# Minibinder variants against a hydrogenase iron-sulfur subunit

The target is the hydrogenase iron-sulfur subunit from Candidatus Caldatribacterium; the sequence shown may be one domain of it. Iron-sulfur subunits of hydrogenases carry electrons to or from the site where hydrogen is handled.

Target sequence: MKRCVPAAAYVQGSVRREPSRLRWCIVSLGIIGCERSGFPALCALGKEAPEIWDRIVAVFPVPCLGGVDEETILGILLRCDTLLLVGCPPASCRNEWGSVLAEKRVARVSRLLEEAEIPKRVLCVFANPNRLGELKARVVV

The site is built from two stretches of the target. One is a helix running from E70 to R79, preceded by the loop residue D69. The other is a helix around R111 to A116, followed by a loop with E117, I118 and K120. L74, L78, L112, A116 and I118 offer nonpolar surface. Around them sits a good deal of negative charge, from D69, E70, E71, E114, E115 and E117, with a few positive charges at R79, R111 and K120.

The binder is a 73-residue minibinder.

Starting binder sequence: QELSAKEVAKERIKEFKSALEKAASSGRSGRYSKELIELAYEFFKKAVLNLAEKGKSPKKIDRVYKRFLRIFI

Here is the predicted structure of the unmutated complex.
Amino acid sequence: MKRCVPAAAYVQGSVRREPSRLRWCIVSLGIIGCERSGFPALCALGKEAPEIWDRIVAVFPVPCLGGVDEETILGILLRCDTLLLVGCPPASCRNEWGSVLAEKRVARVSRLLEEAEIPKRVLCVFANPNRLGELKARVVV
Amino acid sequence: QELSAKEVAKERIKEFKSALEKAASSGRSGRYSKELIELAYEFFKKAVLNLAEKGKSPKKIDRVYKRFLRIFI
Repeated sequence: MKRCVPAAAYVQGSVRREPSRLRWCIVSLGIIGCERSGFPALCALGKEAPEIWDRIVAVFPVPCLGGVDEETILGILLRCDTLLLVGCPPASCRNEWGSVLAEKRVARVSRLLEEAEIPKRVLCVFANPNRLGELKARVVV
Repeated sequence: QELSAKEVAKERIKEFKSALEKAASSGRSGRYSKELIELAYEFFKKAVLNLAEKGKSPKKIDRVYKRFLRIFI
């Protein structure tokens, strides 16, 4: 079975592996996607707009965003400029506590980044394969 | 006499490293691997030294320190 995310997006063996300077490529992007919705949405977007893989340095499919703690977010942010947590759209959620927890953690990390004046960002977005608008807006820029 | 932002930053870096090492030795969770300690230390060190370089107040450095403690300790 073919992977929906190319191997280069996991290993980072292409253009950004050896940057000629400290340009973190302001477009350097990591993605955590829940396996129910966000990860499939990323796969669907990648088929529609394959150029997004040039920007994405890491993809982490997870069973639920509620299992992603602040330490993991900060650890990934050492390797990228922006981290997107992609979860189930609220209108189609069964009041998923995982999405609520993820938003709270993202807000706490975002506030730390702002107060520390670190030029990195972490955001929550919501998507599924049939609802790509917000995800596309953040990824395709 | 009040300490400068750079002096406060250096002091908090030492304190944060000590707090991380103490938390790791207590073994309360499996999160305190050697790799996690180095990650947290480097991130914090870069953050507060950057604030001091930009001339931010010692009070702001202390607020950032408290946020890092809450996340990692």

It meets the target through helix 2, helix 3 and nearby loops. On helix 2, L39 and F43 cover the leucines of the first target helix, while A47 and L51 reach I118, A116 and E117. On helix 3, V64 sits against E115 and A116, F68 against L112, and I71 and F72 against E71 and L74. Binder lysines and arginines ring this core: R31 pairs with E71, K54, K56 and K60 with E117, and R63 and R67 with E115.

All structures here are modelled, and every statement about binding is a computed prediction, not a measurement. Each variant is compared with the current lead, which at first is the starting binder.

Variant 1: V64->K + R67->D. If these two mutations are applied to the binder, binding is predicted to go down, by a wide margin, so the lead stays. In the lead, V64 rests on E115 and A116, and R67 forms a salt bridge with E115 while touching L112. The variant has no reliable modelled interface to compare. A likely factor is charge: D67 would put a negative side chain where a positive one had been pairing with E115. The two mutations are not separated.

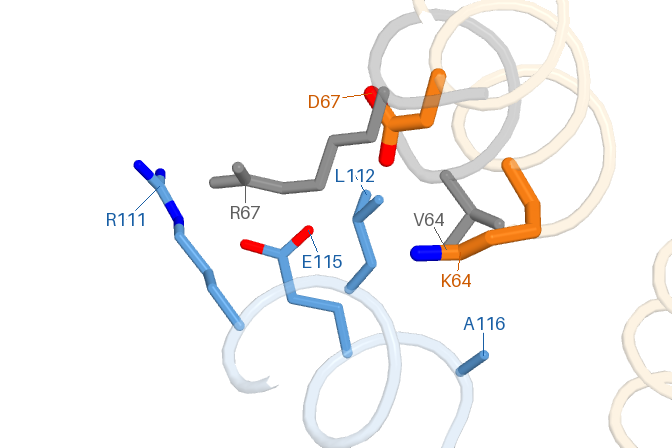
V64->K and R67->D on binder helix 3, with the old side chains in gray, the new ones in orange and target residues R111, L112, E115 and A116 in blue. Each close-up shows one of several predicted models, with close polar atoms joined by dashes; only those that persist from model to model count as bonds in the text.

Variant 2: K60->R + I71->R. Annotation for this pair: predicted affinity-reducing, and plainly so. The lead is kept. K60 makes a salt bridge with E117, which arginine could in principle keep. I71 lies on E70, E71 and L74, and R71 gives up a nonpolar side chain beside L74, which may be the costlier change. That is only an inference, because the model gives no dependable contacts for either new residue.

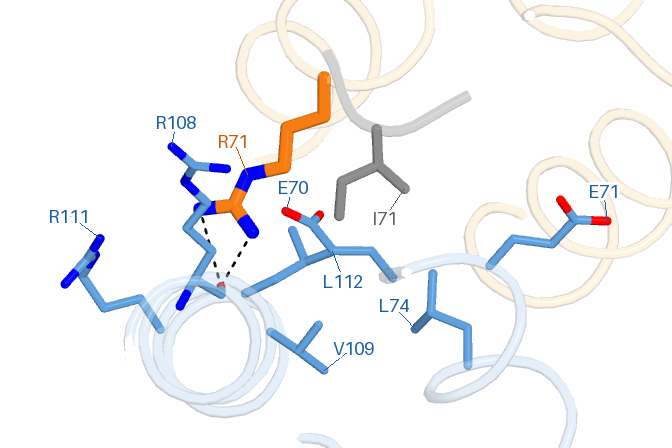
I71->R on binder helix 3, near target residues E70, E71 and L74.

Variant 3: L51->Y. Introduced into the current lead, this mutation is predicted to produce a large loss in binding to the target, and it is not carried forward. L51, on helix 2, packs against A116 and E117. Tyrosine is bulkier and carries a polar hydroxyl, so it probably suits the space beside the small A116 less well. Here one mutation accounts for the whole change, although the new contacts cannot be read with confidence.

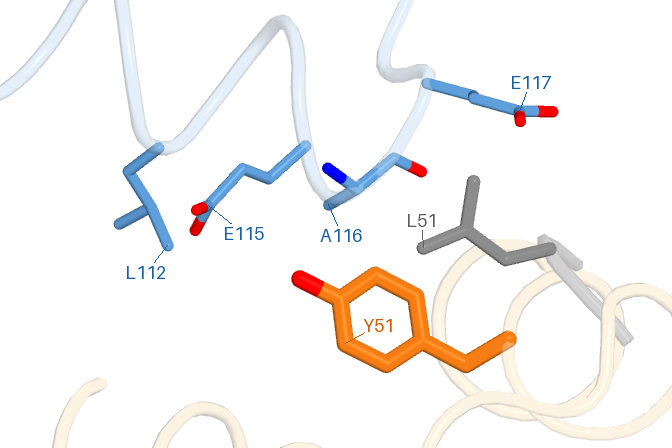
L51->Y on binder helix 2, with target residues L112, E115, A116 and E117.

Variant 4: K56->G + V64->L. Bottom line on the pair: much poorer predicted binding, with the lead unchanged. K56, in the loop between helices 2 and 3, has a salt bridge with E117, and glycine has no side chain to replace it. V64->L is milder on paper, since it stays nonpolar and only adds size next to E115 and A116. The lost charge is a reasonable suspect, but the variant's placement is uncertain and the two effects cannot be split.

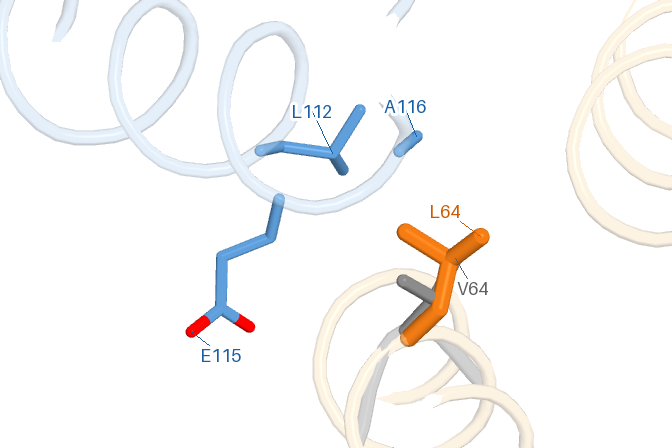
V64->L laid onto the earlier design's pose, beside target residues L112, E115 and A116.

Variant 5: V64->R + R67->K. This variant's affinity for the target is estimated to be lower than that of the current lead, which remains in place. R67->K keeps the positive charge that pairs with E115. V64->R is the more drastic swap, replacing a compact nonpolar side chain against A116 with a long charged one. That may explain the loss, even with E115 close by, but no trustworthy interface is available to confirm it.

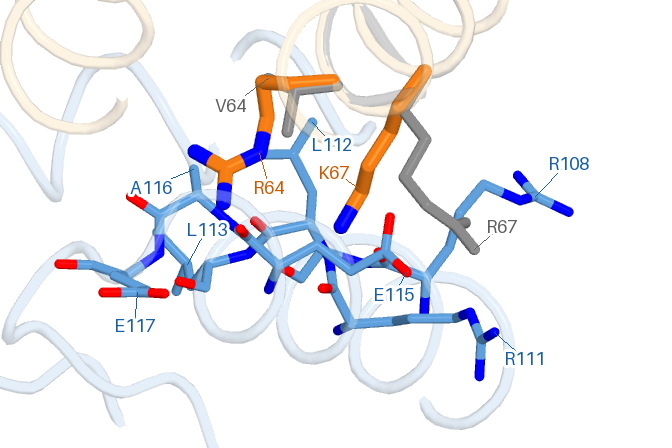
V64->R and R67->K laid onto the earlier design's pose, around target residues R111, L112, E115 and A116.

Variant 6: V64->W + F72->H. If both are applied, binding is predicted to fall sharply, and the lead stands. V64 fits against E115 and A116; tryptophan is still nonpolar but far larger. F72, near the end of helix 3, covers E71 and L74, and histidine is smaller and more polar. Either change could plausibly disturb the packing. The contacts do not say which matters more, since the new pose is not reliable.

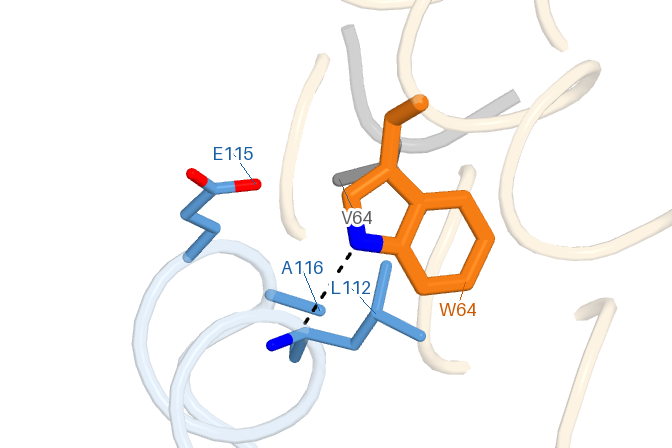
V64->W on binder helix 3, facing target residues L112, E115 and A116.

Variant 7: A40->F + K54->R. Annotation for this pair: predicted affinity-enhancing, by a large step. Both mutations are carried into the new lead. A40, on helix 2, has no steady contact with the target, whereas F40 lies on L74, G75 and L78. R54 keeps the salt bridge K54 had with E117. The added aromatic surface over the leucines is the likeliest source of the gain, though the pair is not tested apart. F43 loses its contact with L74, and R70 now sits near the like-charged R108.

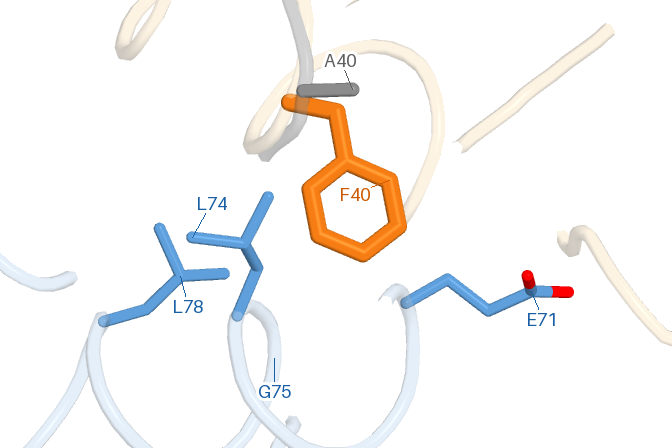
A40->F on binder helix 2, with the old binder laid onto the new pose, and target residues E71, L74, G75 and L78.

Variant 8: K60->R + V64->H. Introduced into the current lead, the pair is predicted to produce a large loss in binding to the target, and it is dropped. K60 now touches E115 as well as pairing with E117, and V64 still rests on E115 and A116. Arginine preserves the charge at 60. Histidine at 64 brings a polar ring into a place held by a small nonpolar side chain, a plausible reason for the loss. The model offers no firm contacts for the variant.

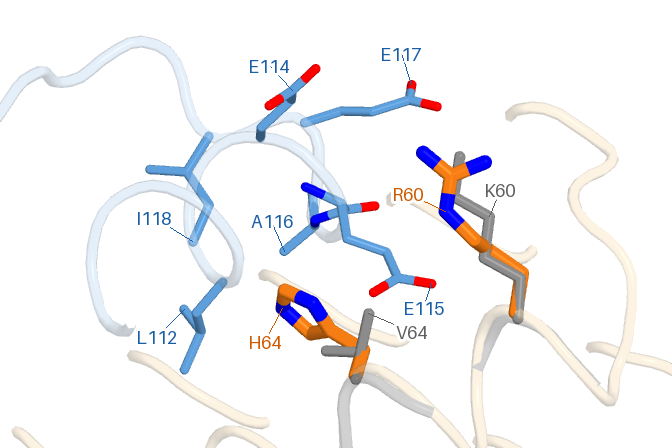
K60->R and V64->H laid onto the earlier design's pose, near target residues E115, A116 and E117.

Variant 9: R31->V + I71->E. Bottom line: much poorer predicted binding, and the lead does not change. R31, in the loop before helix 2, loses its salt bridge with E71, and V31 finds no steady contact. I71 gives up E70, E71 and L74, leaving E71 of the binder close to E70 of the target. Like charges there, plus a lost ion pair, fit the result. The binder also shifts: F40 leaves L78, and V64 and K60 leave E115. The two mutations share the blame.

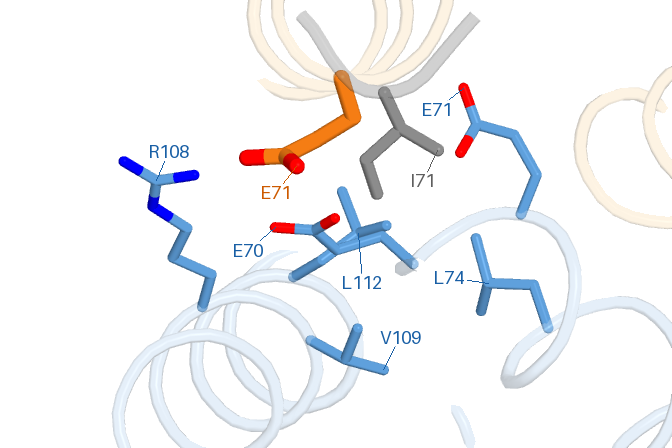
I71->E on binder helix 3, with target residues E70, E71 and L74.

Variant 10: F43->Y + A47->Y. This variant's affinity for the target is estimated to be far lower than that of the current lead, which is retained. F43 covers L78, I118 and K120, and A47 touches I118. Tyrosine at 43 adds a hydroxyl to a mostly nonpolar contact, while tyrosine at 47 puts a large ring where there was a methyl group. Crowding around I118 is a fair guess, but the modelled interface is too uncertain to show it.

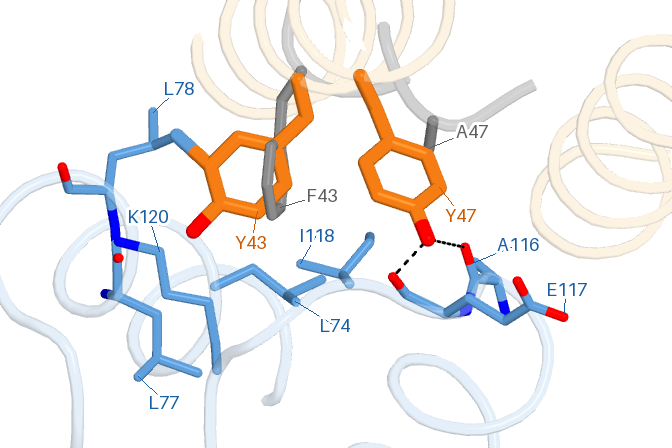
F43->Y and A47->Y on binder helix 2, around target residues L78, I118 and K120.

Variant 11: R31->V + F72->A. If this pair is applied, binding is predicted to go down a great deal, so the lead is kept. V31 again has no steady contact in place of the salt bridge with the target's E71. A72 is left with only a slight touch on E71, where F72 had covered both E71 and L74. Lost charge pairing and lost nonpolar surface both fit the drop. F40 also slides off G75 and L78, and neither mutation can be singled out.

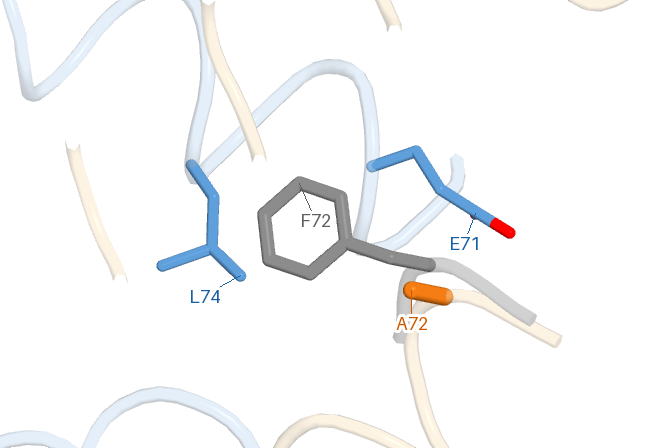
F72->A on binder helix 3, with target residues E71 and L74.

Variant 12: K60->R. Annotation for this mutation: predicted affinity-enhancing, a plain gain. R60 joins the lead. It keeps K60's contact with E115 and salt bridge with E117, and its side chain adds a hydrogen bond to the backbone of E115. Arginine's greater hydrogen-bonding capacity probably accounts for the improvement. Since variant 8 made this same change in the same lead, its large loss can now be traced to V64->H.

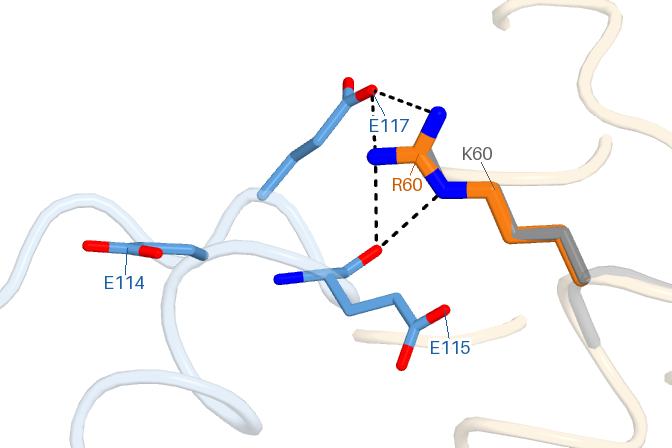
K60->R on binder helix 3, with target residues E114, E115 and E117.

Variant 13: R70->Y + I71->K. Introduced into the current lead, the pair is predicted to produce a large loss in binding to the target. Neither mutation is kept. R70's only noted neighbour is the like-charged R108, so its removal alone would not be an obvious cost. I71 rests on E70, E71 and L74, and lysine trades its nonpolar bulk for a charge. That trade is the more likely problem, but the variant's pose is unreliable and the pair stays unresolved.

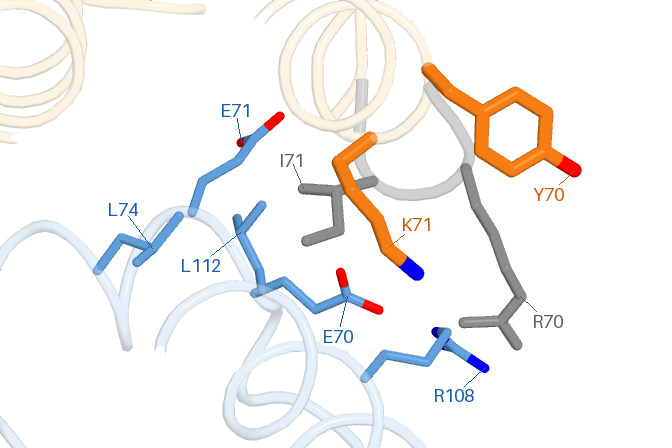
R70->Y and I71->K on binder helix 3, near target residues E70, E71, L74 and R108.

Variant 14: R31->E. Bottom line on this single mutation: poorer predicted binding, by a plain margin, and R31 stays. The arginine's salt bridge with the target's E71 disappears, and E31 has no steady contact. Reversing the charge beside an acidic patch is the simple explanation. With no second mutation involved, the loss belongs to position 31.

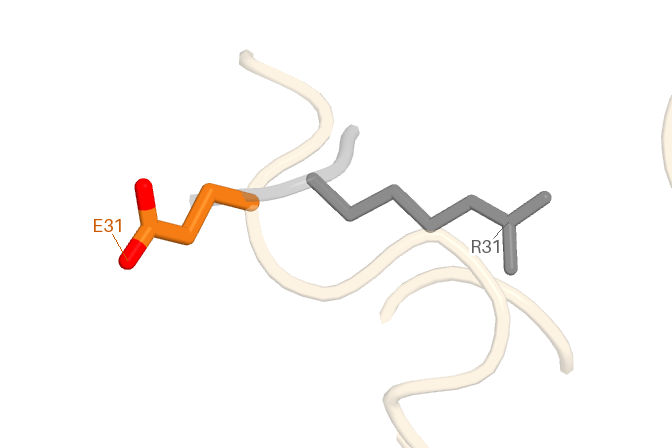
R31->E in the binder loop before helix 2, with the old binder laid onto the new pose and no target residue close enough to be drawn.

Variant 15: L39->E + K56->R. This variant's affinity for the target is estimated to be higher than that of the current lead, a plain improvement, and both mutations are carried forward. L39 touches L78. E39 keeps that contact and adds a salt bridge with R79, one of the site's few positive charges. R56 holds the salt bridge with E117 that K56 had. The new ion pair is the probable gain, though the two mutations are not isolated. F68 also picks up L74.

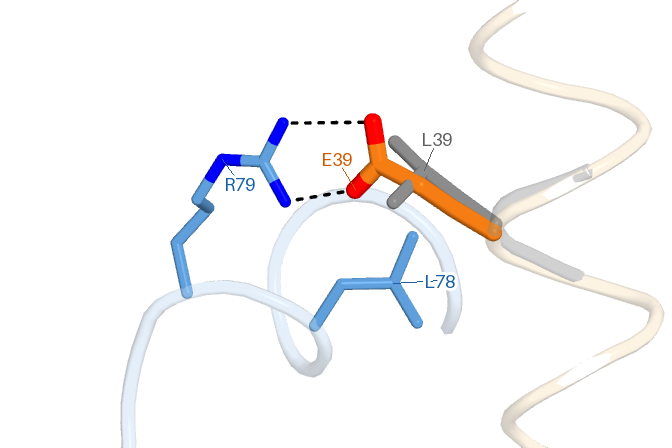
L39->E on binder helix 2, with target residues L78 and R79.

Variant 16: F40->L + V64->A. If these are applied, binding is predicted to go down by a wide margin, so F40 and V64 remain. L40 reaches only L78, where F40 covers L74, G75 and L78. A64 keeps A116 but loses E115. Both changes shrink nonpolar side chains at the interface, which fits the loss without dividing it between them. F68 also drops its contact with L74.

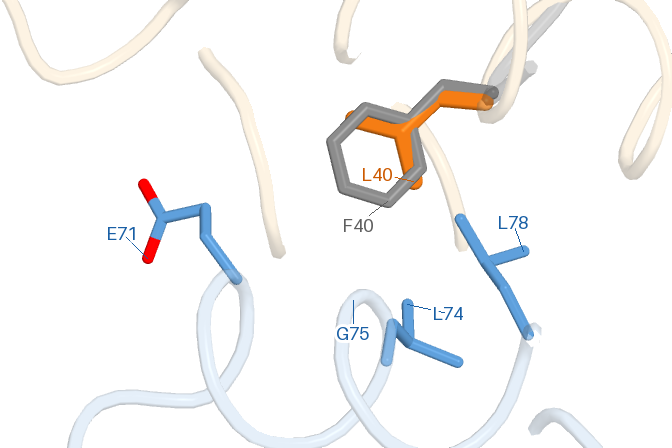
F40->L on binder helix 2, with target residues L74, G75 and L78.

Variant 17: R31->K + E39->Q. Annotation for this pair: predicted affinity-neutral. The lead keeps R31 and E39. In it, R31 pairs with both D69 and E71; K31 keeps only the E71 salt bridge. Q39 exchanges the salt bridge with R79 for a hydrogen bond and gives up L78. Keeping the positive charge at 31 and a polar link at 39 may be enough to hold binding level.

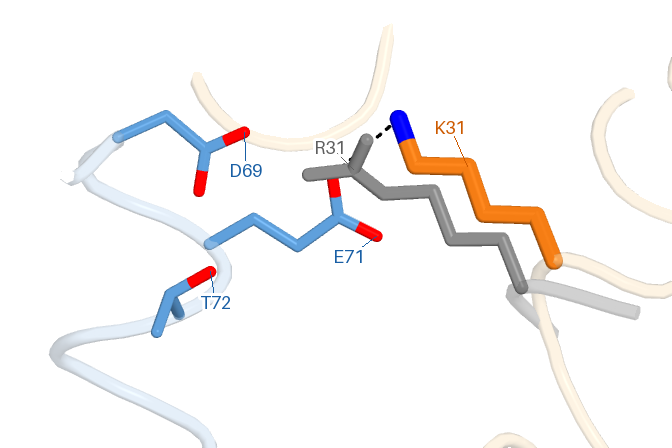
R31->K in the binder loop before helix 2, with target residues D69, E71 and T72.

Variant 18: R60->H + F72->Y. Introduced into the current lead, the pair is predicted to produce a plain loss in binding to the target, and it is not adopted. H60 keeps the hydrogen bond to the backbone of E115 but loses the salt bridge with E117 and the packing on both glutamates. Y72 still covers E71 and L74. The contacts therefore point towards position 60, although the mutations were made together.

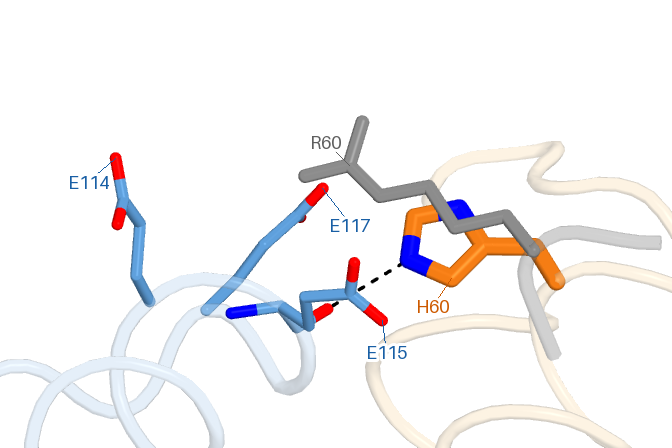
R60->H on binder helix 3, with target residues E114, E115 and E117.

The overall best is the lead from variant 15, which carries L39->E, A40->F, K54->R, K56->R and K60->R. It is predicted to bind far better than the starting binder, and its modelled interface is a confident one.

Final binder sequence: QELSAKEVAKERIKEFKSALEKAASSGRSGRYSKELIEEFYEFFKKAVLNLAERGRSPKRIDRVYKRFLRIFI

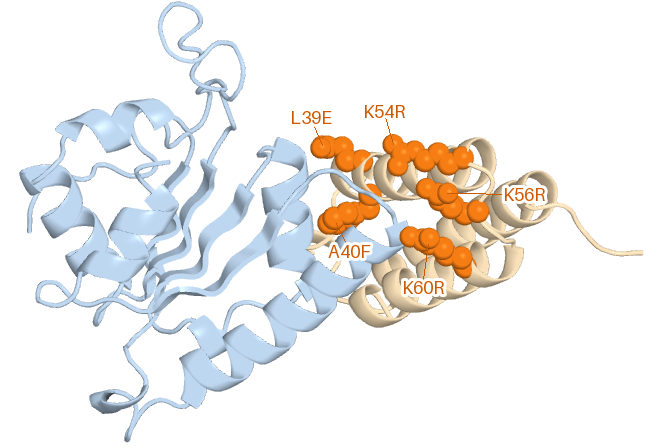
The whole final complex, with the target in pale blue, the binder in pale orange and the side chains that differ from the start as orange spheres.

What this target wants from a binder, as far as the predictions go, is a nonpolar core with positive charge around it. On helix 2, they favor an aromatic side chain at 40 over L74, G75 and L78, F43 and A47 near I118, and leucine at 51 beside A116. Tyrosine at 51 is costly on its own; the tyrosines at 43 and 47 were tried only together. On helix 3, valine at 64 is the safest choice: larger, smaller and polar replacements all come out worse, though only histidine is isolated. I71 and F72 look best left nonpolar over L74, with the doubt that every change there had a partner.

Around that core, the predictions favor arginine at 60, where the evidence is cleanest, to engage E115 and E117. Arginines at 54 and 56 keep their pairing with E117, but their own share of the gains is unknown. Position 31 wants a positive charge facing D69 and E71: glutamate there is worse by itself, while lysine appears tolerable. R67 probably serves a similar role towards E115. Position 39 is the exception, where an acidic or polar side chain can meet R79.

The things to avoid are negative charge facing the target's glutamates, polar or oversized side chains beside A116, and trimming the nonpolar surface that covers L74 and L78.